# Substitutions in a minibinder against a Chloroflexota DUF370 domain-containing protein

The surface this binder covers is a largely nonpolar stretch of β-strands and an adjoining helix, with charged residues around the rim. It belongs to a DUF370 domain-containing protein from Chloroflexota, and the binder is a 73-residue miniprotein. All structures and binding effects here are computed, and only experiments could confirm them.

Target sequence: MADRTELVHVGFDNSLALNRVIAVAAPTSAPVKRMVQRGKQQERVIDLTSGRRTKAVVVLEDDWVALIAITPETFASRVASIRQASDAAA

Starting binder: NSASDDEEILRGMRDVYRKALENPGAFYQLKDDFIREYAAKLGMTEDEVAEFFTAFEVVGYQPGVEELIFKQQ

Predicted starting complex, target first:
């Protein structure tokens, strides 16, 4: 099934569709801040923090960015676990 | 430095990591070539393009190359 959606949990009731994710980063570096600022100007920011401190920025397709309240390391670890369990198409 | 330029760099980085899995000894040459090519193509400095490799963890690359990314964080 080409459109089977794998969800990455990023806090309480918040999740992201893994097939839309390009990269993850801490919110602190200049290129990441530039992408977030541009996303705000284009109304292409998804705030998934539920009011908590942003710990990571997820870069999505089509210039969307998501703000999440788990660290880039935690997000990447969850992605790796999902990939090992379900994606064998190498 | 439009949004599509940044996305293009990140997508191209996936190819660098994918090729490095097949030949890990070529990683730094592939990275240097990528940085030079994309800096010229997008009108950026090589340092600006190189910063993407330290700032982002690219999702979907192979496990052997992931160690290099995580050490840069």
């Amino acid at each position: 099934m080409a459109d089977r959606t794998e969800l990455v949990h990023v806090g309480f009731d918040n999740s992201l569709a893994l097939n839309r994710v390009i990269a993850v980063a801490a919110p602190t570096s200049a290129p990441v801040k530039r992408m977030v600022q541009r996303g705000k100007q284009q109304e292409r920011v998804i705030d998934l923090t539920s009011g908590r401190r942003t710990k990571a920025v997820v870069v999505l397709e089509d210039d969307w960015v998501a703000l999440i309240a788990i660290t880039p390391e935690t997000f990447a670890s969850r992605v790796a676990s999902i990939r090992q369990a379900s994606d064998a198409a190498a | 430095n439009s949004a599509s330029d940044d996305e293009e760099i990140l997508r191209g980085m996936r190819d660098v990591y994918r090729k490095a899995l097949e030949n890990p000894g070529a990683f730094y040459q592939l990275k240097d070539d990528f940085i030079r090519e994309y800096a010229a193509k997008l009108g950026m400095t090589e340092d600006e393009v190189a910063e993407f490799f330290t700032a982002f963890e690219v999702v979907g690359y192979q496990p052997g190359v992931e160690e290099l990314i995580f050490k840069q964080q």

Each step makes one substitution in the parent sequence, meaning the best binder so far, and is judged against it.

## Step 1: p.Phe56Leu

The binder's Phe56 sits in a loop and rests against target Ala23, Ala25, Pro31, Val32, Met35 and Val59. Predicted affinity after p.Phe56Leu: reduced.

The variant cannot be placed reliably on the target, so its contacts are unknown. Leucine is still hydrophobic, but it probably fills the space between strands and helix less well than a broad aromatic ring. Phe56 stays.

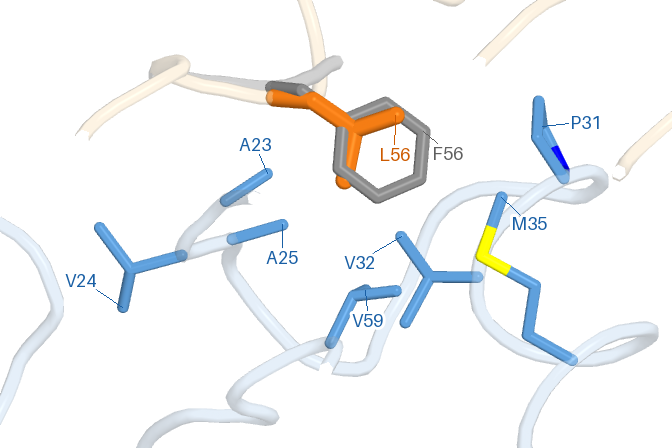
Close-up of p.Phe56Leu, with the old side chain in gray, the new one in orange and target residues, including Ala23, Val32 and Met35, in blue. These views use one predicted model apiece and draw its polar contacts as dashes; a bond that most other predictions lack is treated as absent in the text.

## Step 2: p.Glu51Asn

Glu51, in the binder's third helix, lies against target Pro31. The model says p.Glu51Asn leaves the interface about as strong as before.

The shorter asparagine only grazes that proline, which suggests that neither the charge nor the reach of glutamate matters much here. The parent sequence is kept.

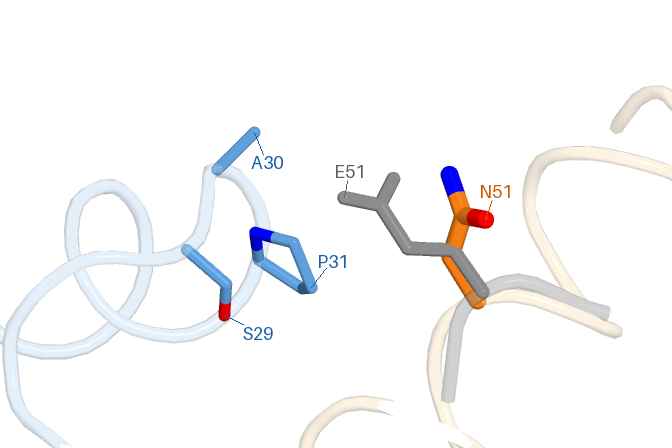
The p.Glu51Asn substitution beside target Ser29, Ala30 and Pro31.

## Step 3: p.Gln72Leu

Gln72, in the binder's fourth helix, has no lasting contact with the target. As for p.Gln72Leu, the binder is predicted to bind about as well as before.

Leucine finds no partner either, so its extra hydrophobic surface apparently goes unused. It is not carried forward.

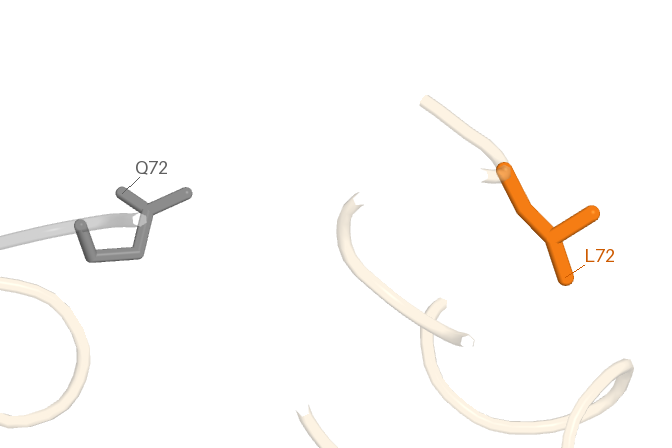
The p.Gln72Leu site, with the old binder laid onto the new pose and no target residue near enough to draw.

## Step 4: p.Phe56Tyr

This substitution adds a hydroxyl to the binder ring lodged between the target's strands and its helix residues Pro31, Val32 and Met35. With p.Phe56Tyr, computed affinity holds steady.

Tyrosine keeps the ring's contacts except for target Pro31, and binder Asp6 loses its salt bridge to target Arg34. A ring of the same size seems to be enough, with no net benefit from the hydroxyl. Phe56 remains.

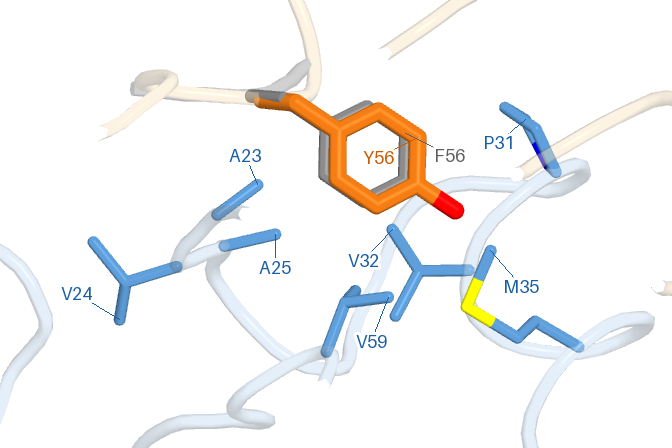
The p.Phe56Tyr substitution among target Ala23, Ala25, Pro31, Val32, Met35 and Val59.

## Step 5: p.Glu7Val

Glu7, in the binder's first helix, touches target Ile22 and hydrogen-bonds to the backbone of target Asp62 and Asp63, close to the latter's negative charge. Basically, p.Glu7Val moves predicted binding neither way.

Valine only brushes target Ile22, Met35, Val59 and Asp63. Relief from charge repulsion may offset the lost hydrogen bonds, while the side chain is too short to add much packing. The parent sequence stands.

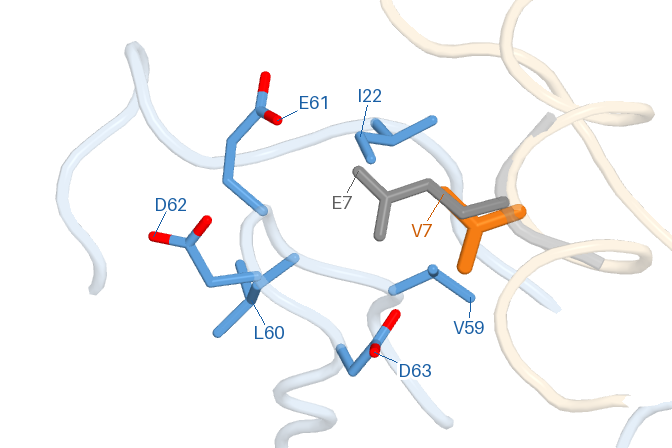
The p.Glu7Val substitution with target Ile22, Val59, Asp62 and Asp63.

## Step 6: p.Gln62Asn

The binder's Gln62 lies in its fourth helix and does not steadily engage the target. Expected affinity after p.Gln62Asn: essentially unchanged.

Asparagine is equally uninvolved. Elsewhere, binder Val59 trades packing against target Ile22 for target Val79, and binder Glu7 loses its hydrogen bond to target Asp62. These shifts have no evident net effect, and Gln62 is retained.

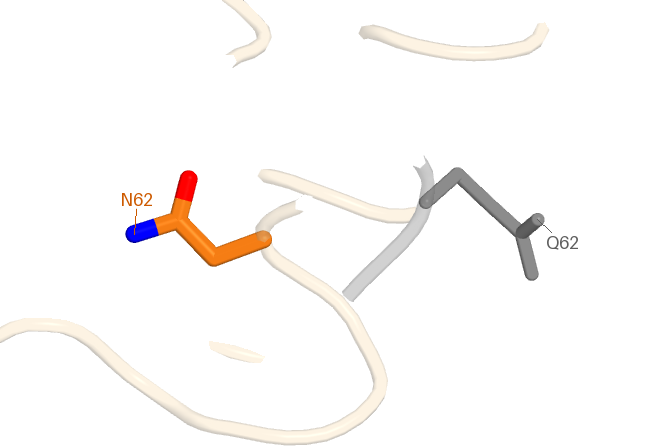
The p.Gln62Asn site, with the old binder overlaid on the new pose and no target residue within drawing range.

## Step 7: p.Leu10Met

Leu10 extends from the binder's first helix onto target Ile22, Ala23, Met35 and Val59. The model says p.Leu10Met greatly weakens the interface.

No dependable bound arrangement emerges. Methionine is nonpolar too, but longer, unbranched and more flexible, so the site probably needs a particular shape as well as hydrophobicity. Leu10 stays.

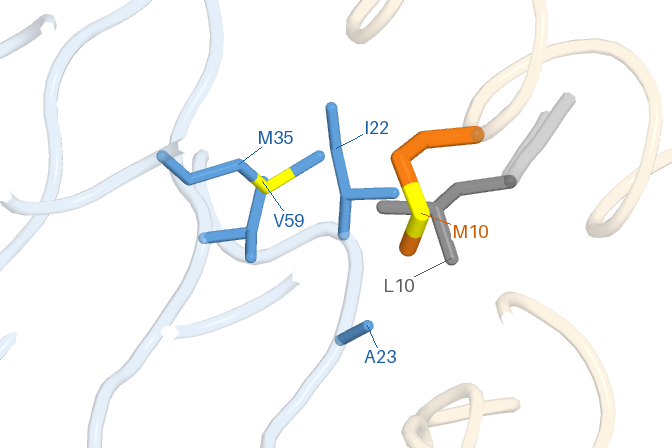
The p.Leu10Met substitution against target Ile22, Ala23, Met35 and Val59.

## Step 8: p.Glu51Ile

Here a branched hydrocarbon replaces the binder glutamate that leans on target Pro31. With p.Glu51Ile, the modelled binder ends up binding about as well as before.

Isoleucine keeps the proline contact. Binder Arg11 loses its salt bridge to target Glu61, and binder Val59 shifts its packing from target Ile22 to Val79. A greasier residue at this edge seems to offer little, and it is not adopted.

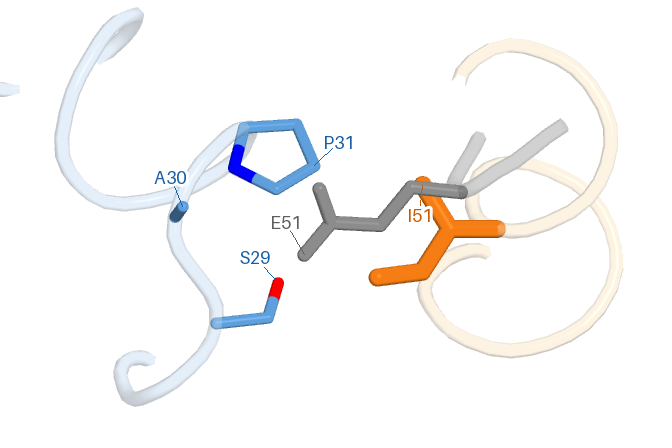
The p.Glu51Ile substitution next to target Ser29, Ala30 and Pro31.

## Step 9: p.Glu7Phe

An aromatic ring replaces binder Glu7, which touches target Ile22 and bonds to the backbone of the acidic Asp62 and Asp63. Through p.Glu7Phe, predicted affinity rises sharply.

Phenylalanine settles against target Met35, Val59, Asp63, Trp64 and Val65. Binder Arg11 switches its salt bridge from target Glu61 to Asp63, binder Arg14 picks up Glu61, and binder Leu10 loses contact with target Ile22 and Ala23.

Valine also removed the negative charge without helping, so the gain likely comes from the ring reaching and covering nonpolar surface, perhaps aided by the rearranged salt bridges. This variant becomes the parent sequence.

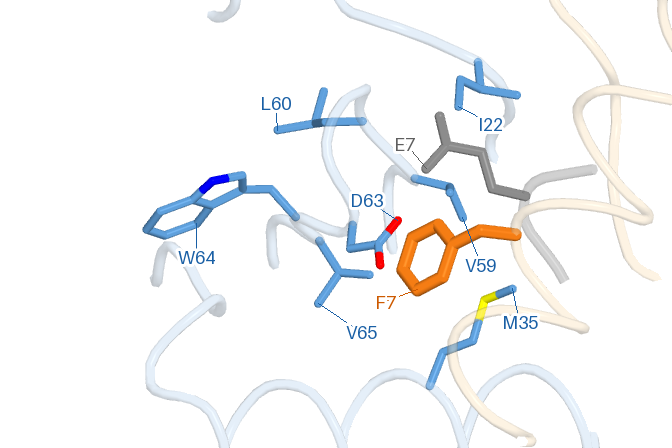
The p.Glu7Phe substitution among target Met35, Val59, Asp63, Trp64 and Val65.

## Step 10: p.Glu51Arg

This substitution reverses the charge of binder Glu51, the neighbor of target Pro31. Basically, p.Glu51Arg leaves computed binding where it was.

Arginine makes no persistent target contact. Since acidic, neutral, nonpolar and basic residues all perform alike, this position appears to contribute little. Glu51 is kept.

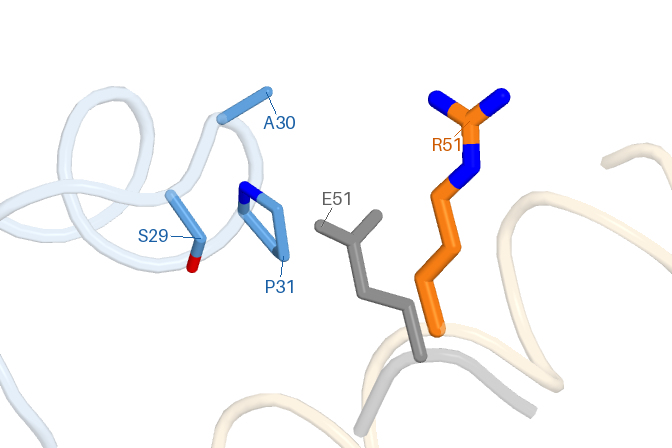
The p.Glu51Arg substitution near target Ser29, Ala30 and Pro31.

## Step 11: p.Phe56Trp

A larger ring system replaces binder Phe56, which contacts target Ala23, Ala25, Pro31, Val32, Met35 and Val59. Modelled affinity after p.Phe56Trp: reduced.

Tryptophan gains target Val24 and Val57 but gives up Pro31. The contacts alone do not explain the drop, though the bulky indole may fit less comfortably than a single ring. Phe56 stays.

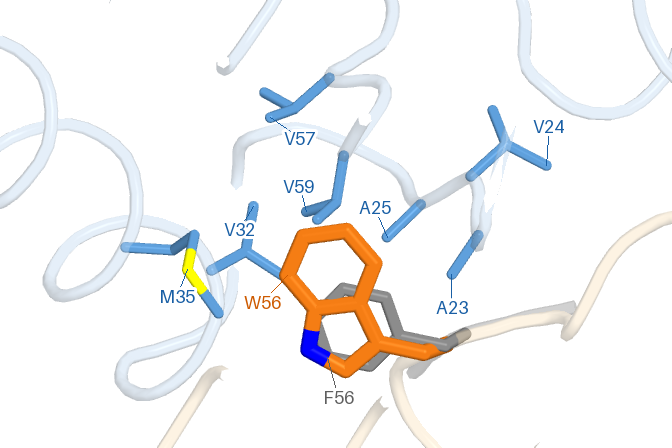
The p.Phe56Trp substitution with target Ala23, Val24, Val32, Met35 and Val57.

## Step 12: p.Leu10Glu

In the current parent sequence, binder Leu10 rests on target Met35 and Val59. The model says p.Leu10Glu severely weakens the interface.

The variant has no trustworthy docked position. A carboxylate here would presumably have to shed water with no positive partner to compensate, so the hydrophobic patch suits it poorly. Leucine is retained.

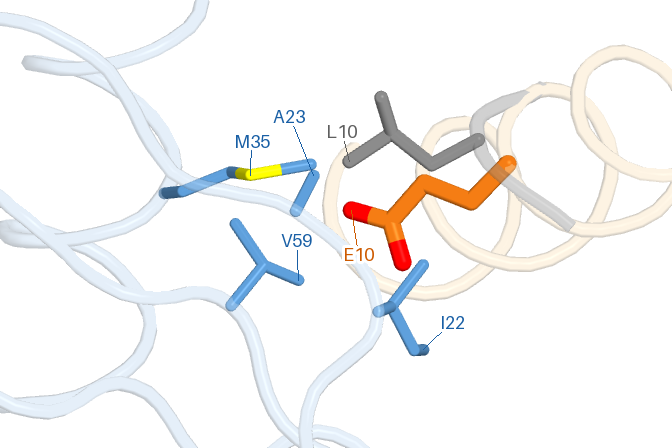
The p.Leu10Glu variant laid onto the earlier design's pose, with target Ile22, Ala23, Met35 and Val59.

## Step 13: p.Asp6Asn

Asp6, in the binder's first helix, forms a salt bridge with target Arg34 and touches target Met35. As for p.Asp6Asn, the binder is predicted to end up binding far worse.

Asparagine keeps the methionine contact but loses the salt bridge. Binder Phe7 also lets go of target Val65, and binder Arg11 of target Asp63. With size nearly unchanged, charge is the likely cause. The Arg34 bridge vanished harmlessly in step 4, but there the aspartate was still paired with target Arg38. Asp6 remains.

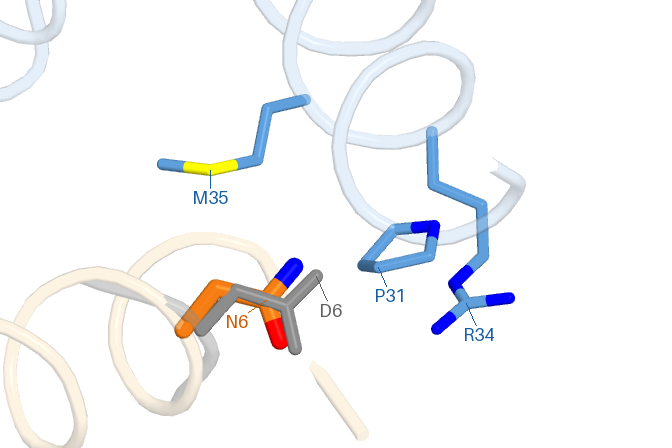
The p.Asp6Asn substitution beside target Pro31, Arg34 and Met35.

## Step 14: p.Leu10Tyr

A phenol ring takes the place of the binder leucine lying on target Met35 and Val59. With p.Leu10Tyr, expected affinity falls steeply.

The prediction settles on no clear complex. Tyrosine is probably too bulky for this spot, and its hydroxyl may lack a partner. The parent sequence is unchanged.

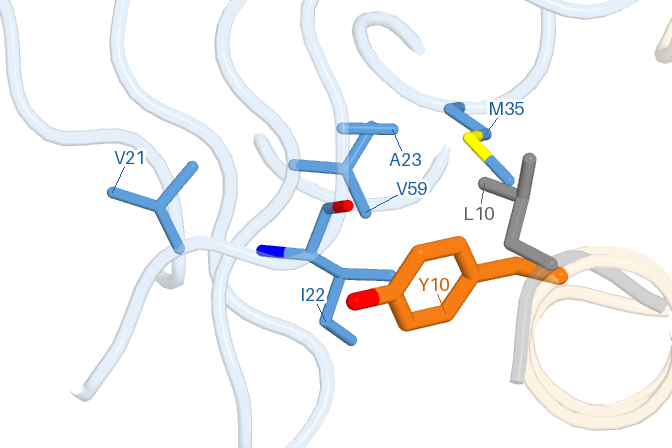
The p.Leu10Tyr variant superimposed on the earlier design's pose, with target Val21, Ile22, Ala23, Met35 and Val59.

## Step 15: p.Val58Ile

The binder's Val58 skims target Ile22 and Ala23. Its loop neighbors, Glu57 and Val59, form backbone hydrogen bonds with target Val24 and Ile22, respectively. Basically, p.Val58Ile pushes predicted binding upward.

Isoleucine touches the same residues just as lightly, so the contacts do not account for the gain. The extra carbon might help steady the loop along the target's strand. Ile58 joins Phe7 in the parent sequence.

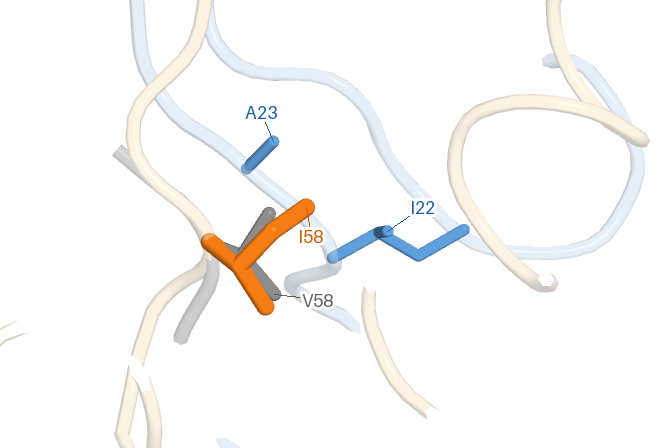
The p.Val58Ile substitution alongside target Ile22 and Ala23.

## Step 16: p.Phe7Tyr

Binder Phe7 nestles against target Met35, Val59, Asp63, Trp64 and Val65. Computed affinity after p.Phe7Tyr: reduced.

Tyrosine hydrogen-bonds to the backbone of target Trp64 and reaches Ile22, but gives up packing against Trp64 and Val65. Binder Arg14 gains target Ile22, while binder Arg11 loses its bridge to target Asp63 and binder Val59 loses target Val24. Accommodating the hydroxyl may shift the ring at a cost the hydrogen bond cannot repay. Phe7 stays.

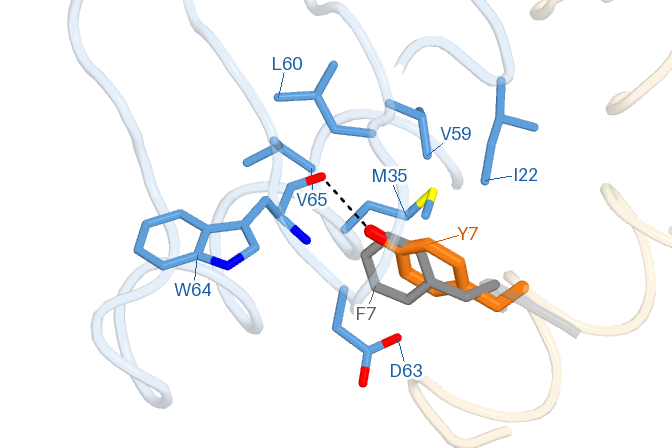
The p.Phe7Tyr substitution among target Ile22, Met35, Asp63, Trp64 and Val65.

## Step 17: p.Leu10Ile

Binder Leu10, in contact with target Met35 and Val59, is exchanged for its isomer. The model says p.Leu10Ile leaves the strength of the interface intact.

Isoleucine keeps both partners and adds target Ile22, which binder Arg14 also reaches, while binder Asp6 loses target Met35. A compact, branched hydrocarbon appears to be what this site accepts. With no clear gain, Leu10 is kept.

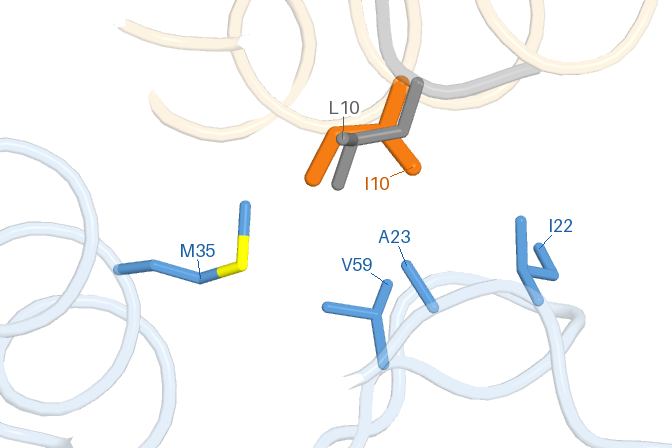
The p.Leu10Ile substitution against target Ile22, Ala23, Met35 and Val59.

## Step 18: p.Leu10Pro

Proline replaces the binder's helical Leu10, which covers target Met35 and Val59. As for p.Leu10Pro, the binder is expected to bind much worse.

No binding mode can be assigned with confidence. Proline lacks the backbone NH needed for helical hydrogen bonding, so it likely distorts the helix carrying binder Asp6 and Phe7 while also sacrificing leucine's packing. It is not carried forward.

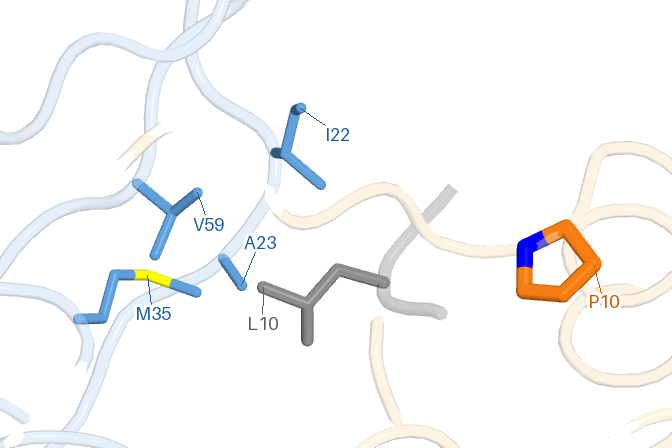
The p.Leu10Pro variant placed on the earlier design's pose, with target Ile22, Ala23, Met35 and Val59.

## Step 19: p.Tyr61Ala

Tyr61, in the binder's fourth helix, makes no sustained contact with the target. Through p.Tyr61Ala the binder loses a large ring, and its predicted affinity rises.

Alanine does not engage the target either, so direct contacts offer no explanation. A small, helix-friendly residue might let the nearby binding loop settle more favorably. The substitution is kept.

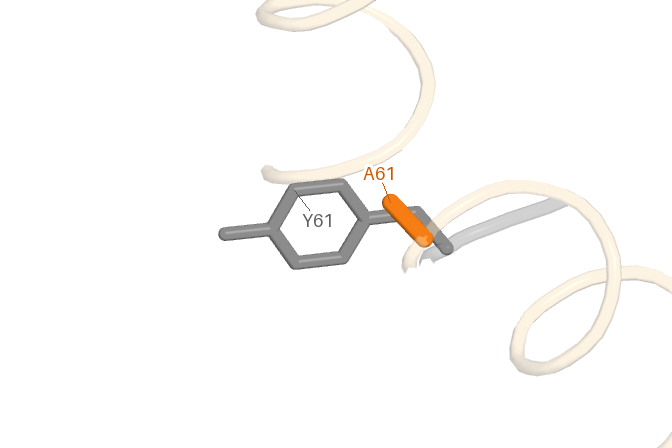
The p.Tyr61Ala site, with no target residue close enough to be shown.

## The resulting design

The best design overall carries p.Glu7Phe, p.Val58Ile and p.Tyr61Ala. It is predicted to bind far better than the starting binder, and its interface is modelled with confidence.

Final binder: NSASDDFEILRGMRDVYRKALENPGAFYQLKDDFIREYAAKLGMTEDEVAEFFTAFEIVGAQPGVEELIFKQQ

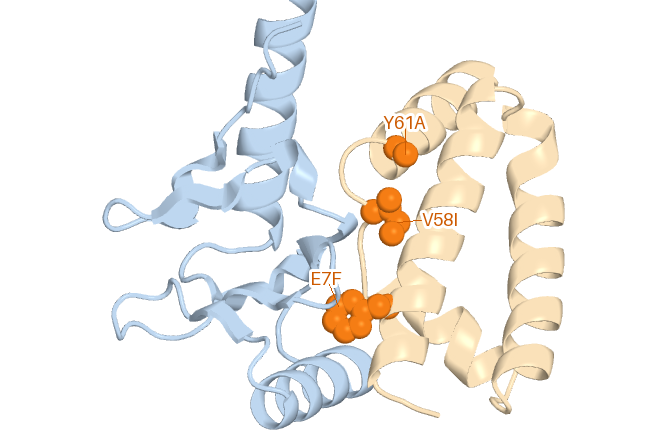
The whole final complex, with the target in pale blue, the binder in pale orange and the side chains that differ from the start as orange spheres.

## What this target wants from a binder

The predictions favor closely fitted hydrophobic side chains around target Met35 and Val59. On the binder, that means phenylalanine at position 7, leucine or isoleucine at 10, and phenylalanine or tyrosine at 56.

Around that core, they favor a negative charge at binder position 6, facing target Arg34 and Arg38. The final model also pairs binder Arg11 and Arg14 with target Asp63 and Glu61, and bonds the backbone of binder positions 57 and 59 to a target strand, although no step substitutes these residues. Isoleucine at binder position 58 and alanine at 61 help for reasons the contacts leave open, while positions 51, 62 and 72 are indifferent to the substitutions tried.

The predictions disfavor neutralizing binder Asp6, putting glutamate, valine or tyrosine in place of Phe7, and using leucine or tryptophan at 56. Position 10 is especially selective, with methionine, glutamate, tyrosine and proline all expected to weaken binding greatly.